# Reshaping a nanobody against a Vibrio HPt domain protein

The starting design is a 114-residue nanobody that sits against a helical surface of an HPt domain-containing protein from Vibrio, using all three CDR loops and part of its framework.

Starting nanobody: QVQLVESGGGLVQVGGSLRLSCVVSGSILSLSIMGWYRQAPGKRREMVADILTDGTTDYAGSVKGRFTISRDNAKKTSYLQMNNVKPEDTGVYYCRLLSTGVYWGQGTQVTVSS

Target, possibly one domain of the full protein: MIDLTHFWNAADHDPVLAQQLAEMYIDTVQQTAAQVDDALNNDDRHMICELVHRLKGSTAILGFSQQQSTLDELYQYSKSATMIELTSMPHDIQTLLSPILDRLRREFTE

The predicted pose of the binder on its target:
């Protein structure tokens, strides 16, 4: 079960801001996975690294520290793995973060 | 050092069942993804199923309803239960771990015969 204590702190306990941050994060995760897929198609390692690094930062700021730790491992992986090995990365992002997305959707969008 | 040891591959008849196991030796993060990939001759390795520490799963569309992934966190083991197998399921199956890095097993052959 995803703990939202730090997420509420990031939202300053403001329900309107919490809903906005939740919607932004859900969109960010989905867009990032798609953008990593595009970067893979273009052999653009630099873009993959930057996208994963930004996603790690966003995840950390919202207080999801376990996912942040595994995203850091994905980030390190993106810097050195072959482009073929990185083809799993969009799926890895979605699988790792789907519990957060599901929890935020239940709490703030339905 | 992290190592992944697969077992359970082999020959299975169309419509039959087979269970693959993958044991992880070494340290893993408390939040990790265990998974199974497969590669048929002349094709790219594709995801089959994966499972997060909390039991969250995802499946390739071609195996949904037929394959089930599970994990035992205490034993650091993942399982792939393959039911109602089809000729298209033939290939080398690799277990995979995303934890302190990305690790792969050696691969185990699954051959579906009519």
């Amino acid at each position: 079960m995803i703990d939202l204590t730090h997420f509420w702190n990031a939202a300053d306990h403001d329900p309107v801001l919490a809903q906005q941050l939740a919607e932004m994060y859900i969109d960010t995760v989905q867009q990032t996975a798609a953008q990593v897929d595009d970067a893979l198609n273009n052999d653009d390692r630099h873009m993959i690294c930057e996208l994963v690094h930004r996603l790690k930062g966003s995840t950390a700021i919202l207080g999801f520290s376990q996912q942040q730790s595994t995203l850091d491992e994905l980030y390190q992986y993106s810097k050195s793995a072959t482009m073929i090995e990185l083809t799993s990365m969009p799926h890895d992002i979605q699988t790792l973060l789907s519990p957060i997305l599901d929890r935020l959707r239940r709490e703030f969008t339905e | 050092q992290v190592q992944l040891v697969e077992s359970g591959g082999g020959l299975v008849q169309v419509g039959g069942s087979l269970r693959l196991s993958c044991v992880v030796s070494g340290s893993i993060l408390s939040l990790s993804i265990m998974g199974w990939y497969r590669q048929a001759p002349g094709k790219r390795r594709e995801m089959v199923a994966d499972i997060l520490t909390d039991g969250t799963t995802d499946y390739a569309g071609s195996v949904k309803g037929r394959f089930t992934i599970s994990r035992d966190n205490a034993k650091k083991t993942s399982y792939l239960q393959m039911n109602n197998v089809k000729p298209e399921d033939t290939g080398v199956y690799y277990c995979r771990l995303l934890s302190t890095g990305v690790y792969w097993g050696q691969g185990t052959q699954v051959t579906v015969s009519s």

Numbering is sequential along each chain, not by an antibody scheme. The binder's Leu31, Ile33 and Leu52 gather around target Leu96, while CDR3 reaches target Thr70, Leu74, Tyr77 and Asp92. Framework residues Tyr37 and Met47 rest on target Ser88 and His91, respectively.

All structures and binding outcomes here are computed, not measured. Each variant is built from the best design so far and compared with it.

## p.Ile33Tyr

Does CDR1 benefit from an aromatic ring here?

Prediction: The change is computed to be strongly unfavorable. Binder Ile33 lies against target Thr95 and Leu96, but with tyrosine no reliable complex emerges. The ring may be the wrong shape for this spot.

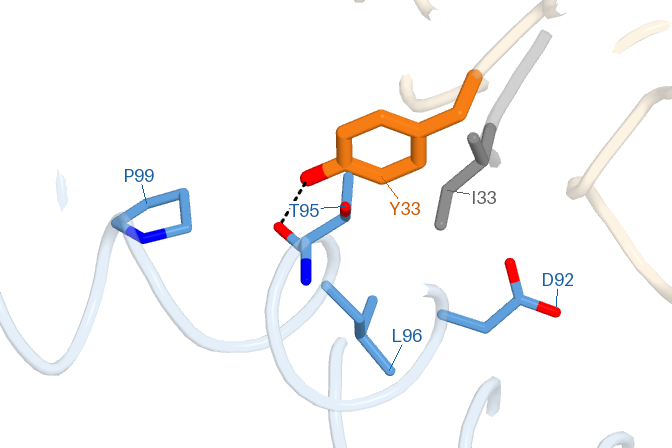
p.Ile33Tyr near target Asp92, Thr95, Leu96 and Pro99, with the old side chain gray, the new one orange and target residues blue. Dashes in these pictures mark polar contacts in a single prediction; the text goes by what most predictions agree on, which may be fewer bonds.

## p.Ser30Thr

What does an extra methyl group do in CDR1?

Prediction: It is predicted to be neutral. Binder Ser30 hydrogen-bonds to target Gln66, whereas threonine only grazes it, suggesting that the bond contributes little. Serine stays.

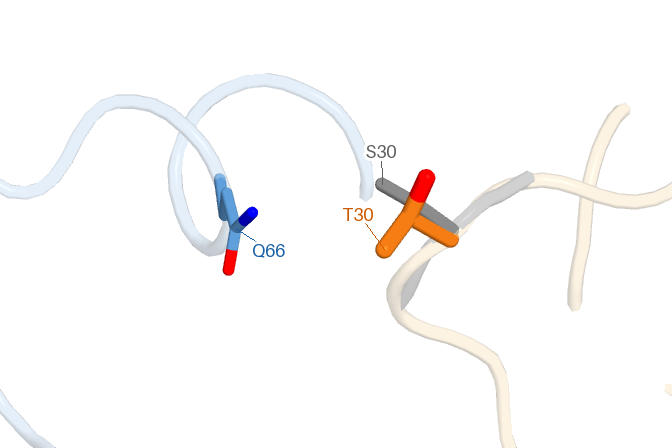
p.Ser30Thr beside target Gln66.

## p.Leu52Lys

How does a positive charge fare in CDR2?

Prediction: Predicted binding is sharply reduced. Binder Leu52 nestles against target Leu96 and Pro99, and the lysine variant cannot be placed with confidence. These nonpolar neighbors probably offer a charge nothing in return for the water it must shed.

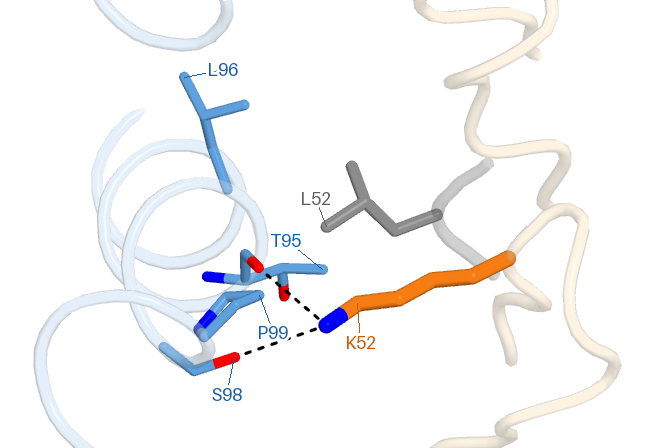
p.Leu52Lys with target Thr95, Leu96, Ser98 and Pro99.

## p.Leu52Gly

What if that side chain is removed altogether?

Prediction: This variant ranks far lower. Glycine has nothing to replace leucine's packing against target Leu96 and Pro99, and the docking becomes uncertain. Lost hydrophobic surface and a looser backbone could both contribute.

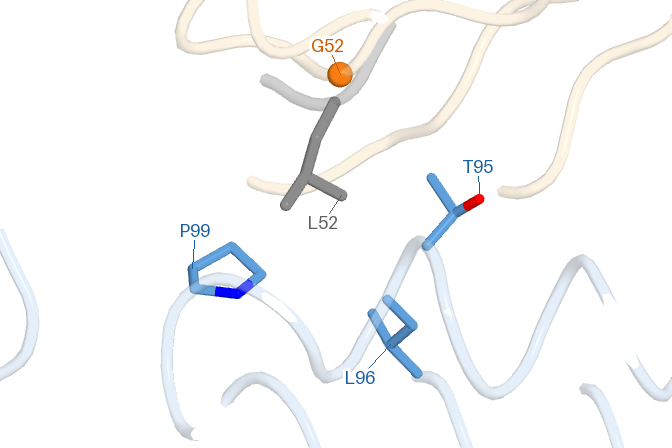
p.Leu52Gly with target Thr95, Leu96 and Pro99.

## p.Arg96Ser

What happens when a CDR3 arginine shrinks to serine?

Prediction: Predicted binding is improved. Binder Arg96 forms a salt bridge with target Asp92 and a hydrogen bond with target Ser88, while serine makes no lasting contact.

The surroundings adjust. Binder Ile33 gains packing against target Asp92, and binder Tyr37 against target Thr87 and His91. Binder Asp50 lets go of target His91, and the Leu31 backbone loses its hydrogen bond to target Thr70. Removing the long arginine may let its neighbors settle better, though the contacts alone do not establish why. Ser96 is carried forward.

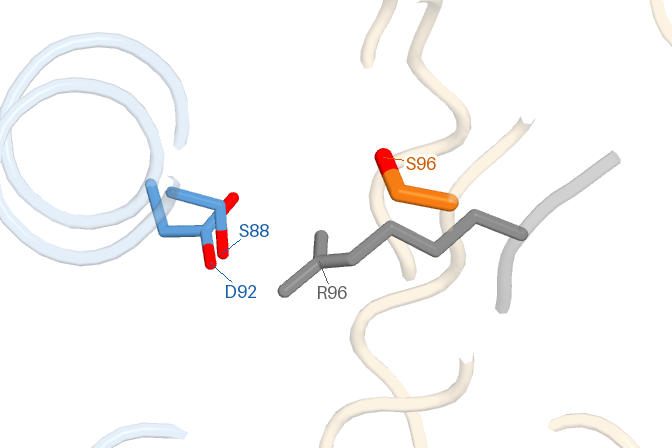
p.Arg96Ser near target Ser88 and Asp92.

## p.Leu31Phe

Does a larger hydrophobic residue suit this CDR1 position?

Prediction: It is predicted to be highly deleterious. Binder Leu31 fits against target Gln66, Gln67 and Leu96, whereas phenylalanine leaves the complex poorly defined. A rigid ring may not fit where a branched chain does.

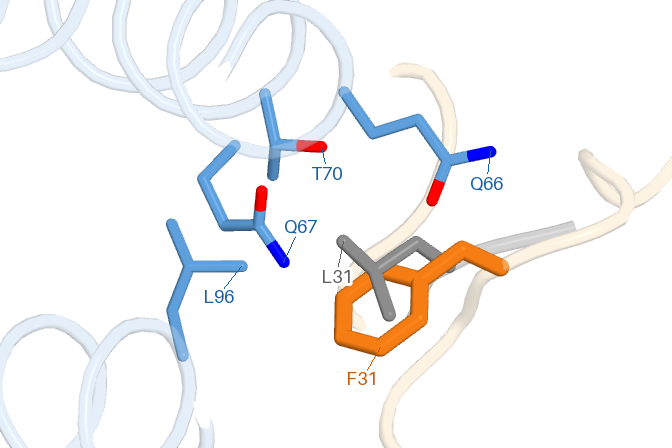
p.Leu31Phe among target Gln66, Gln67, Thr70 and Leu96.

## p.Ile33Leu

What does swapping CDR1's isoleucine for its isomer do?

Prediction: The variant ranks much lower. Binder Ile33 now touches target Asp92, Thr95 and Leu96, yet leucine yields no dependable arrangement. Since their size is the same, the position of the branch seems to matter, either for packing or for the local backbone.

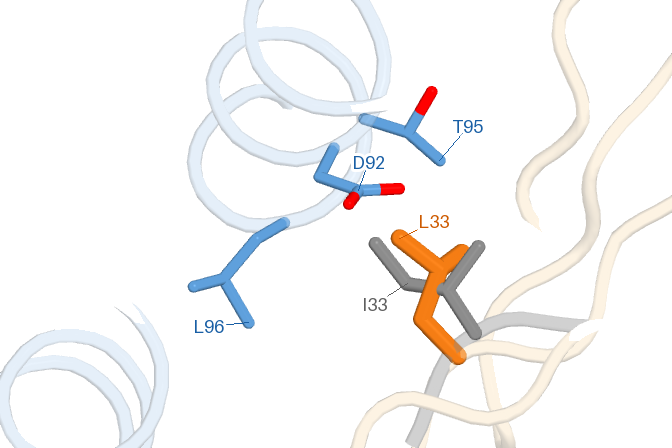
p.Ile33Leu against target Asp92, Thr95 and Leu96.

## p.Ile33Leu + p.Leu98Ile

How does that swap fare alongside the reverse swap in CDR3?

Prediction: The pair is computed to be very unfavorable. Binder Leu98 normally meets target Thr70 and shares target Asp92 with Ile33. With both changed, the nanobody has no convincing placement. Leu33 alone already has this effect, so Ile98 cannot be judged separately.

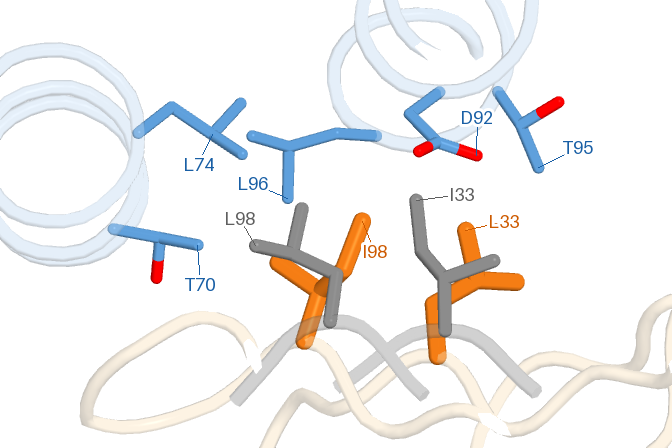
p.Ile33Leu + p.Leu98Ile with target Thr70, Leu74, Asp92, Thr95 and Leu96.

## p.Leu98Trp

What does tryptophan bring to this CDR3 position?

Prediction: Predicted binding is greatly reduced. Leucine's packing against target Thr70 and Asp92 gives way to an uncertain complex, plausibly because the indole is too bulky to lie against the helices.

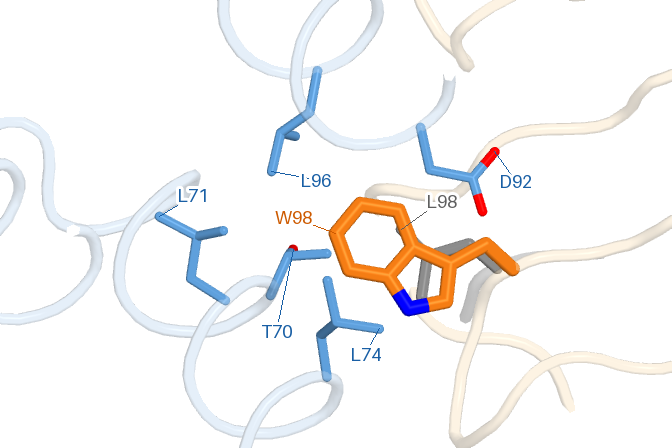
p.Leu98Trp near target Thr70, Leu71, Leu74, Asp92 and Leu96.

## p.Leu31Asn

Does CDR1 prefer a polar residue of roughly leucine's size?

Prediction: The variant ranks lower. Asparagine keeps leucine's contact with target Gln66 but loses target Gln67 and Leu96. An amide is probably a poorer partner for that hydrophobic target leucine.

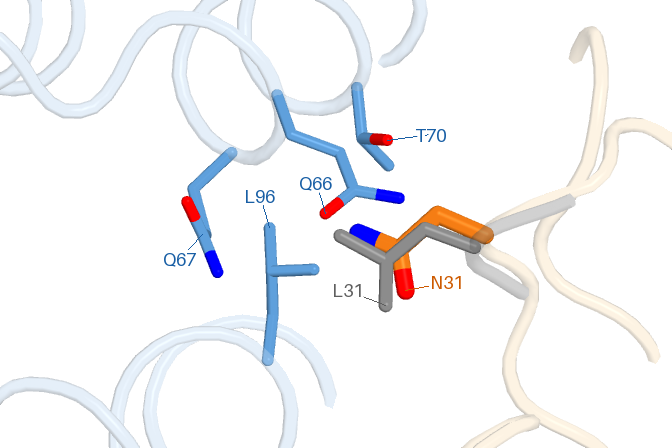
p.Leu31Asn among target Gln66, Gln67, Thr70 and Leu96.

## p.Asp50Ser

What follows from removing a negative charge in CDR2?

Prediction: The change is predicted to be strongly deleterious. Binder Asp50 sits near the like-charged target Asp92, but it also packs against and hydrogen-bonds to target Thr95. Serine removes the charge pairing and keeps the bond, while losing the packing.

Elsewhere, binder Tyr37 leaves target His91, and the Leu31 backbone regains its bond to target Thr70. These modest shifts do not fully explain so large a drop.

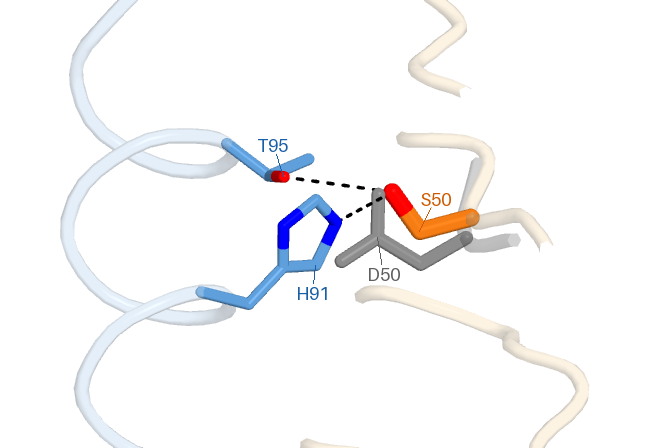
p.Asp50Ser beside target His91 and Thr95.

## p.Val102Ile

Does one more carbon matter in CDR3?

Prediction: Predicted binding is greatly improved. Binder Val102 rests on target Tyr77 and makes a backbone hydrogen bond to it. Isoleucine keeps both and also reaches target Leu74, Leu86 and Met89, apparently filling a hydrophobic patch beyond valine's reach.

Binder Leu29 also picks up target Glu73 and the Leu31 backbone bonds to target Thr70, while binder Tyr37 loses target His91. Ile102 joins Ser96 in the best design so far.

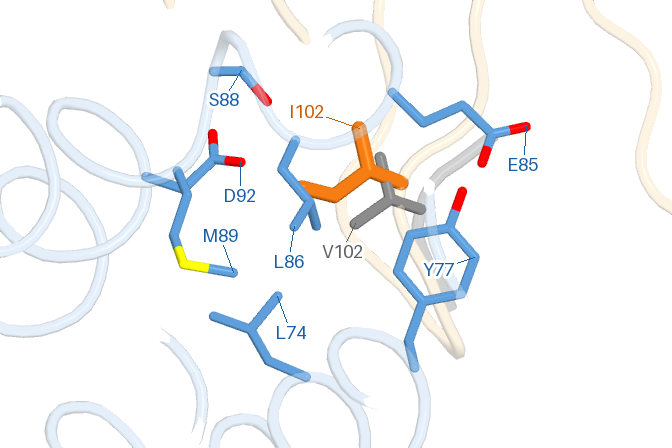
p.Val102Ile with surrounding target residues, including Leu74, Tyr77, Leu86 and Met89.

## p.Gly101Ser

What if the neighboring glycine gains a side chain?

Prediction: This is computed to be highly unfavorable. Binder Gly101 only brushes target Tyr77, yet serine leaves no trustworthy docking. That faint contact explains little; CDR3 may need a backbone bend that glycine adopts most easily.

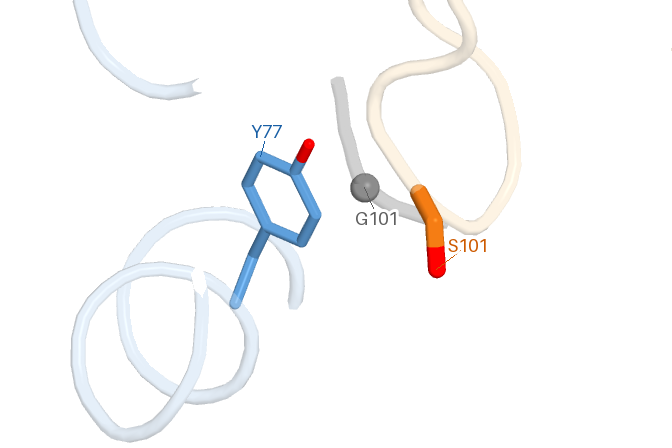
p.Gly101Ser beside target Tyr77.

## p.Asp50Thr + p.Leu98Glu

How does the design respond when CDR2 loses an acid and CDR3 gains one?

Prediction: It ranks far lower. Beforehand, binder Asp50 engages target Thr95, and binder Leu98 lies against target Thr70, Leu74 and Asp92. Afterward, the interface cannot be modelled reliably. Glutamate may repel target Asp92, and losing Asp50 may also hurt, but the effects cannot be separated.

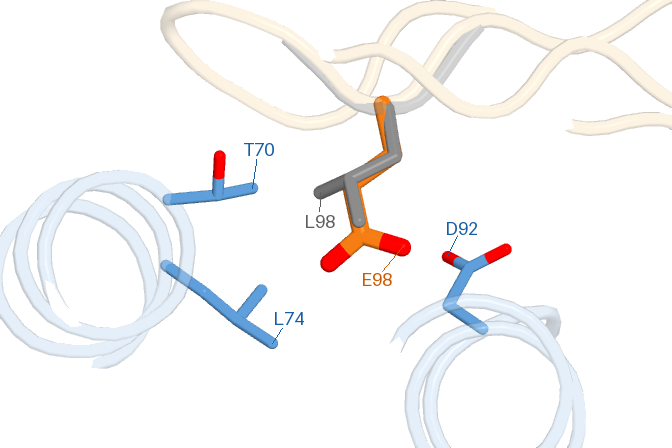
p.Leu98Glu near target Thr70, Leu74 and Asp92, with the variant laid onto the earlier design's pose.

## p.Leu29Ser + p.Thr100Lys

What do a serine in CDR1 and a lysine in CDR3 do together?

Prediction: The pair is predicted to be beneficial. Binder Thr100 only skims target Glu73 and Tyr77, whereas lysine packs against Glu73. Binder position 29 goes the other way, from packing against that glutamate to hardly touching it. Target Thr70 loses its bond to the binder's Leu31 backbone and its contact with binder Leu98.

A positive charge near the glutamate may help, although no salt bridge appears and neither change can be credited alone. Both are carried forward.

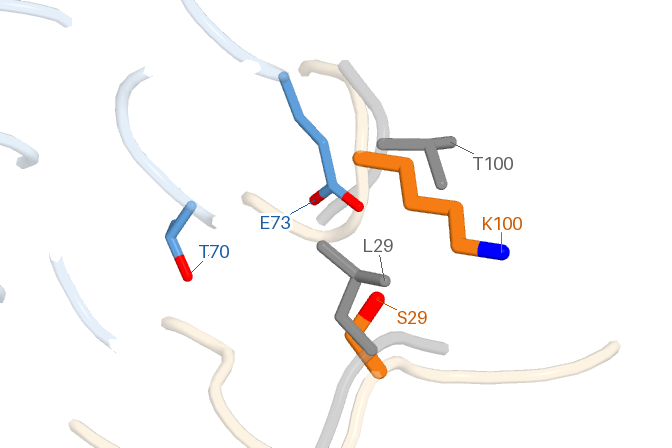
p.Leu29Ser + p.Thr100Lys near target Thr70 and Glu73.

## p.Leu52Pro

Does a compact, rigid residue suit CDR2?

Prediction: Predicted binding is reduced. Proline touches target Thr95 in place of leucine's partners, target Leu96 and Pro99. It is nonpolar, but probably too short to cover the same patch.

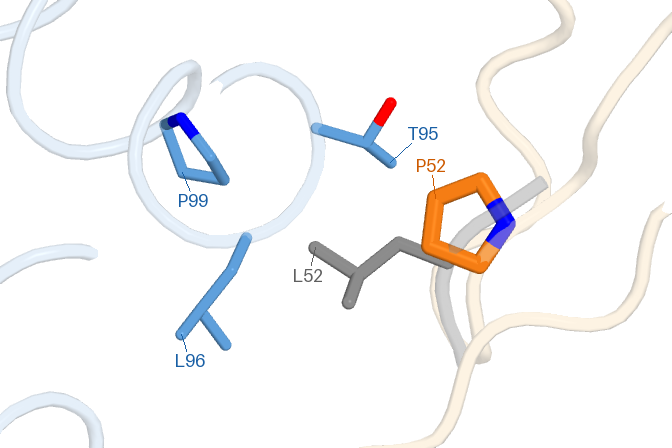
p.Leu52Pro with target Thr95, Leu96 and Pro99.

## p.Ile33Trp

How does the largest side chain fare in CDR1?

Prediction: It is computed to be strongly unfavorable. Isoleucine's fit against target Asp92, Thr95 and Leu96 is replaced by an ill-defined complex. Together with tyrosine and leucine, this suggests a position that depends on isoleucine's particular shape.

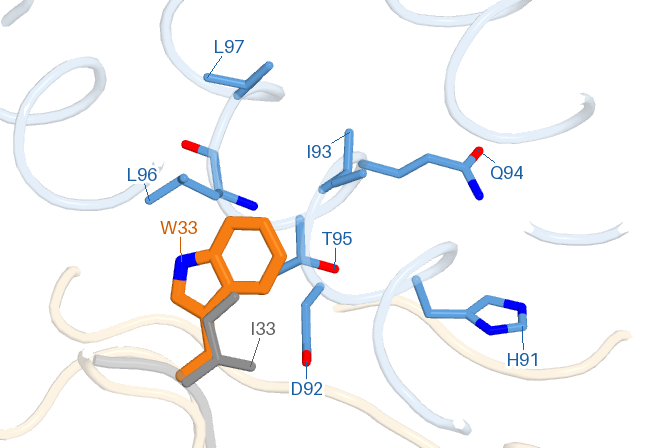
p.Ile33Trp laid onto the earlier design's pose, with target His91 through Leu97.

## The final design

The best design overall is p.Leu29Ser + p.Arg96Ser + p.Thr100Lys + p.Val102Ile. It ranks far higher than the start, and its interface is predicted with confidence.

Final nanobody: QVQLVESGGGLVQVGGSLRLSCVVSGSISSLSIMGWYRQAPGKRREMVADILTDGTTDYAGSVKGRFTISRDNAKKTSYLQMNNVKPEDTGVYYCSLLSKGIYWGQGTQVTVSS

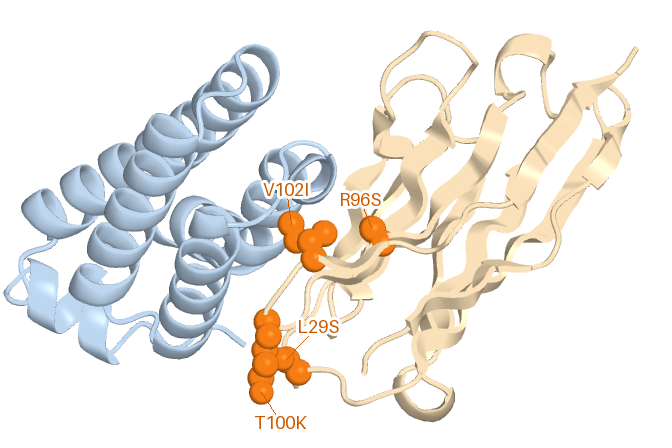
The final complex, with the target pale blue, the binder pale orange and the side chains that differ from the start as orange spheres.

## What this target wants from a binder

The predictions favor closely fitted, branched aliphatic side chains. Binder Leu31, Ile33 and Leu52 surround target Leu96, binder Leu98 rests on target Asp92, and binder Ile102 covers target Leu74, Tyr77 and Leu86.

Around that core, they favor keeping binder Asp50 against target Thr95 despite the nearby like charge, glycine at 101, serine over arginine at 96, and Ser29 together with Lys100. The framework adds contacts that no variant tests directly: Tyr37 and Trp104 with target Thr87 and Ser88, Met47 with target His91, and Arg44 with target Asn41.

The predictions disfavor aromatic rings at binder positions 31, 33 and 98, asparagine at 31, even leucine at 33, and charged or shortened side chains at 52. On this surface, good nonpolar fit appears to be a better guide than preserving a salt bridge or removing an apparent charge clash.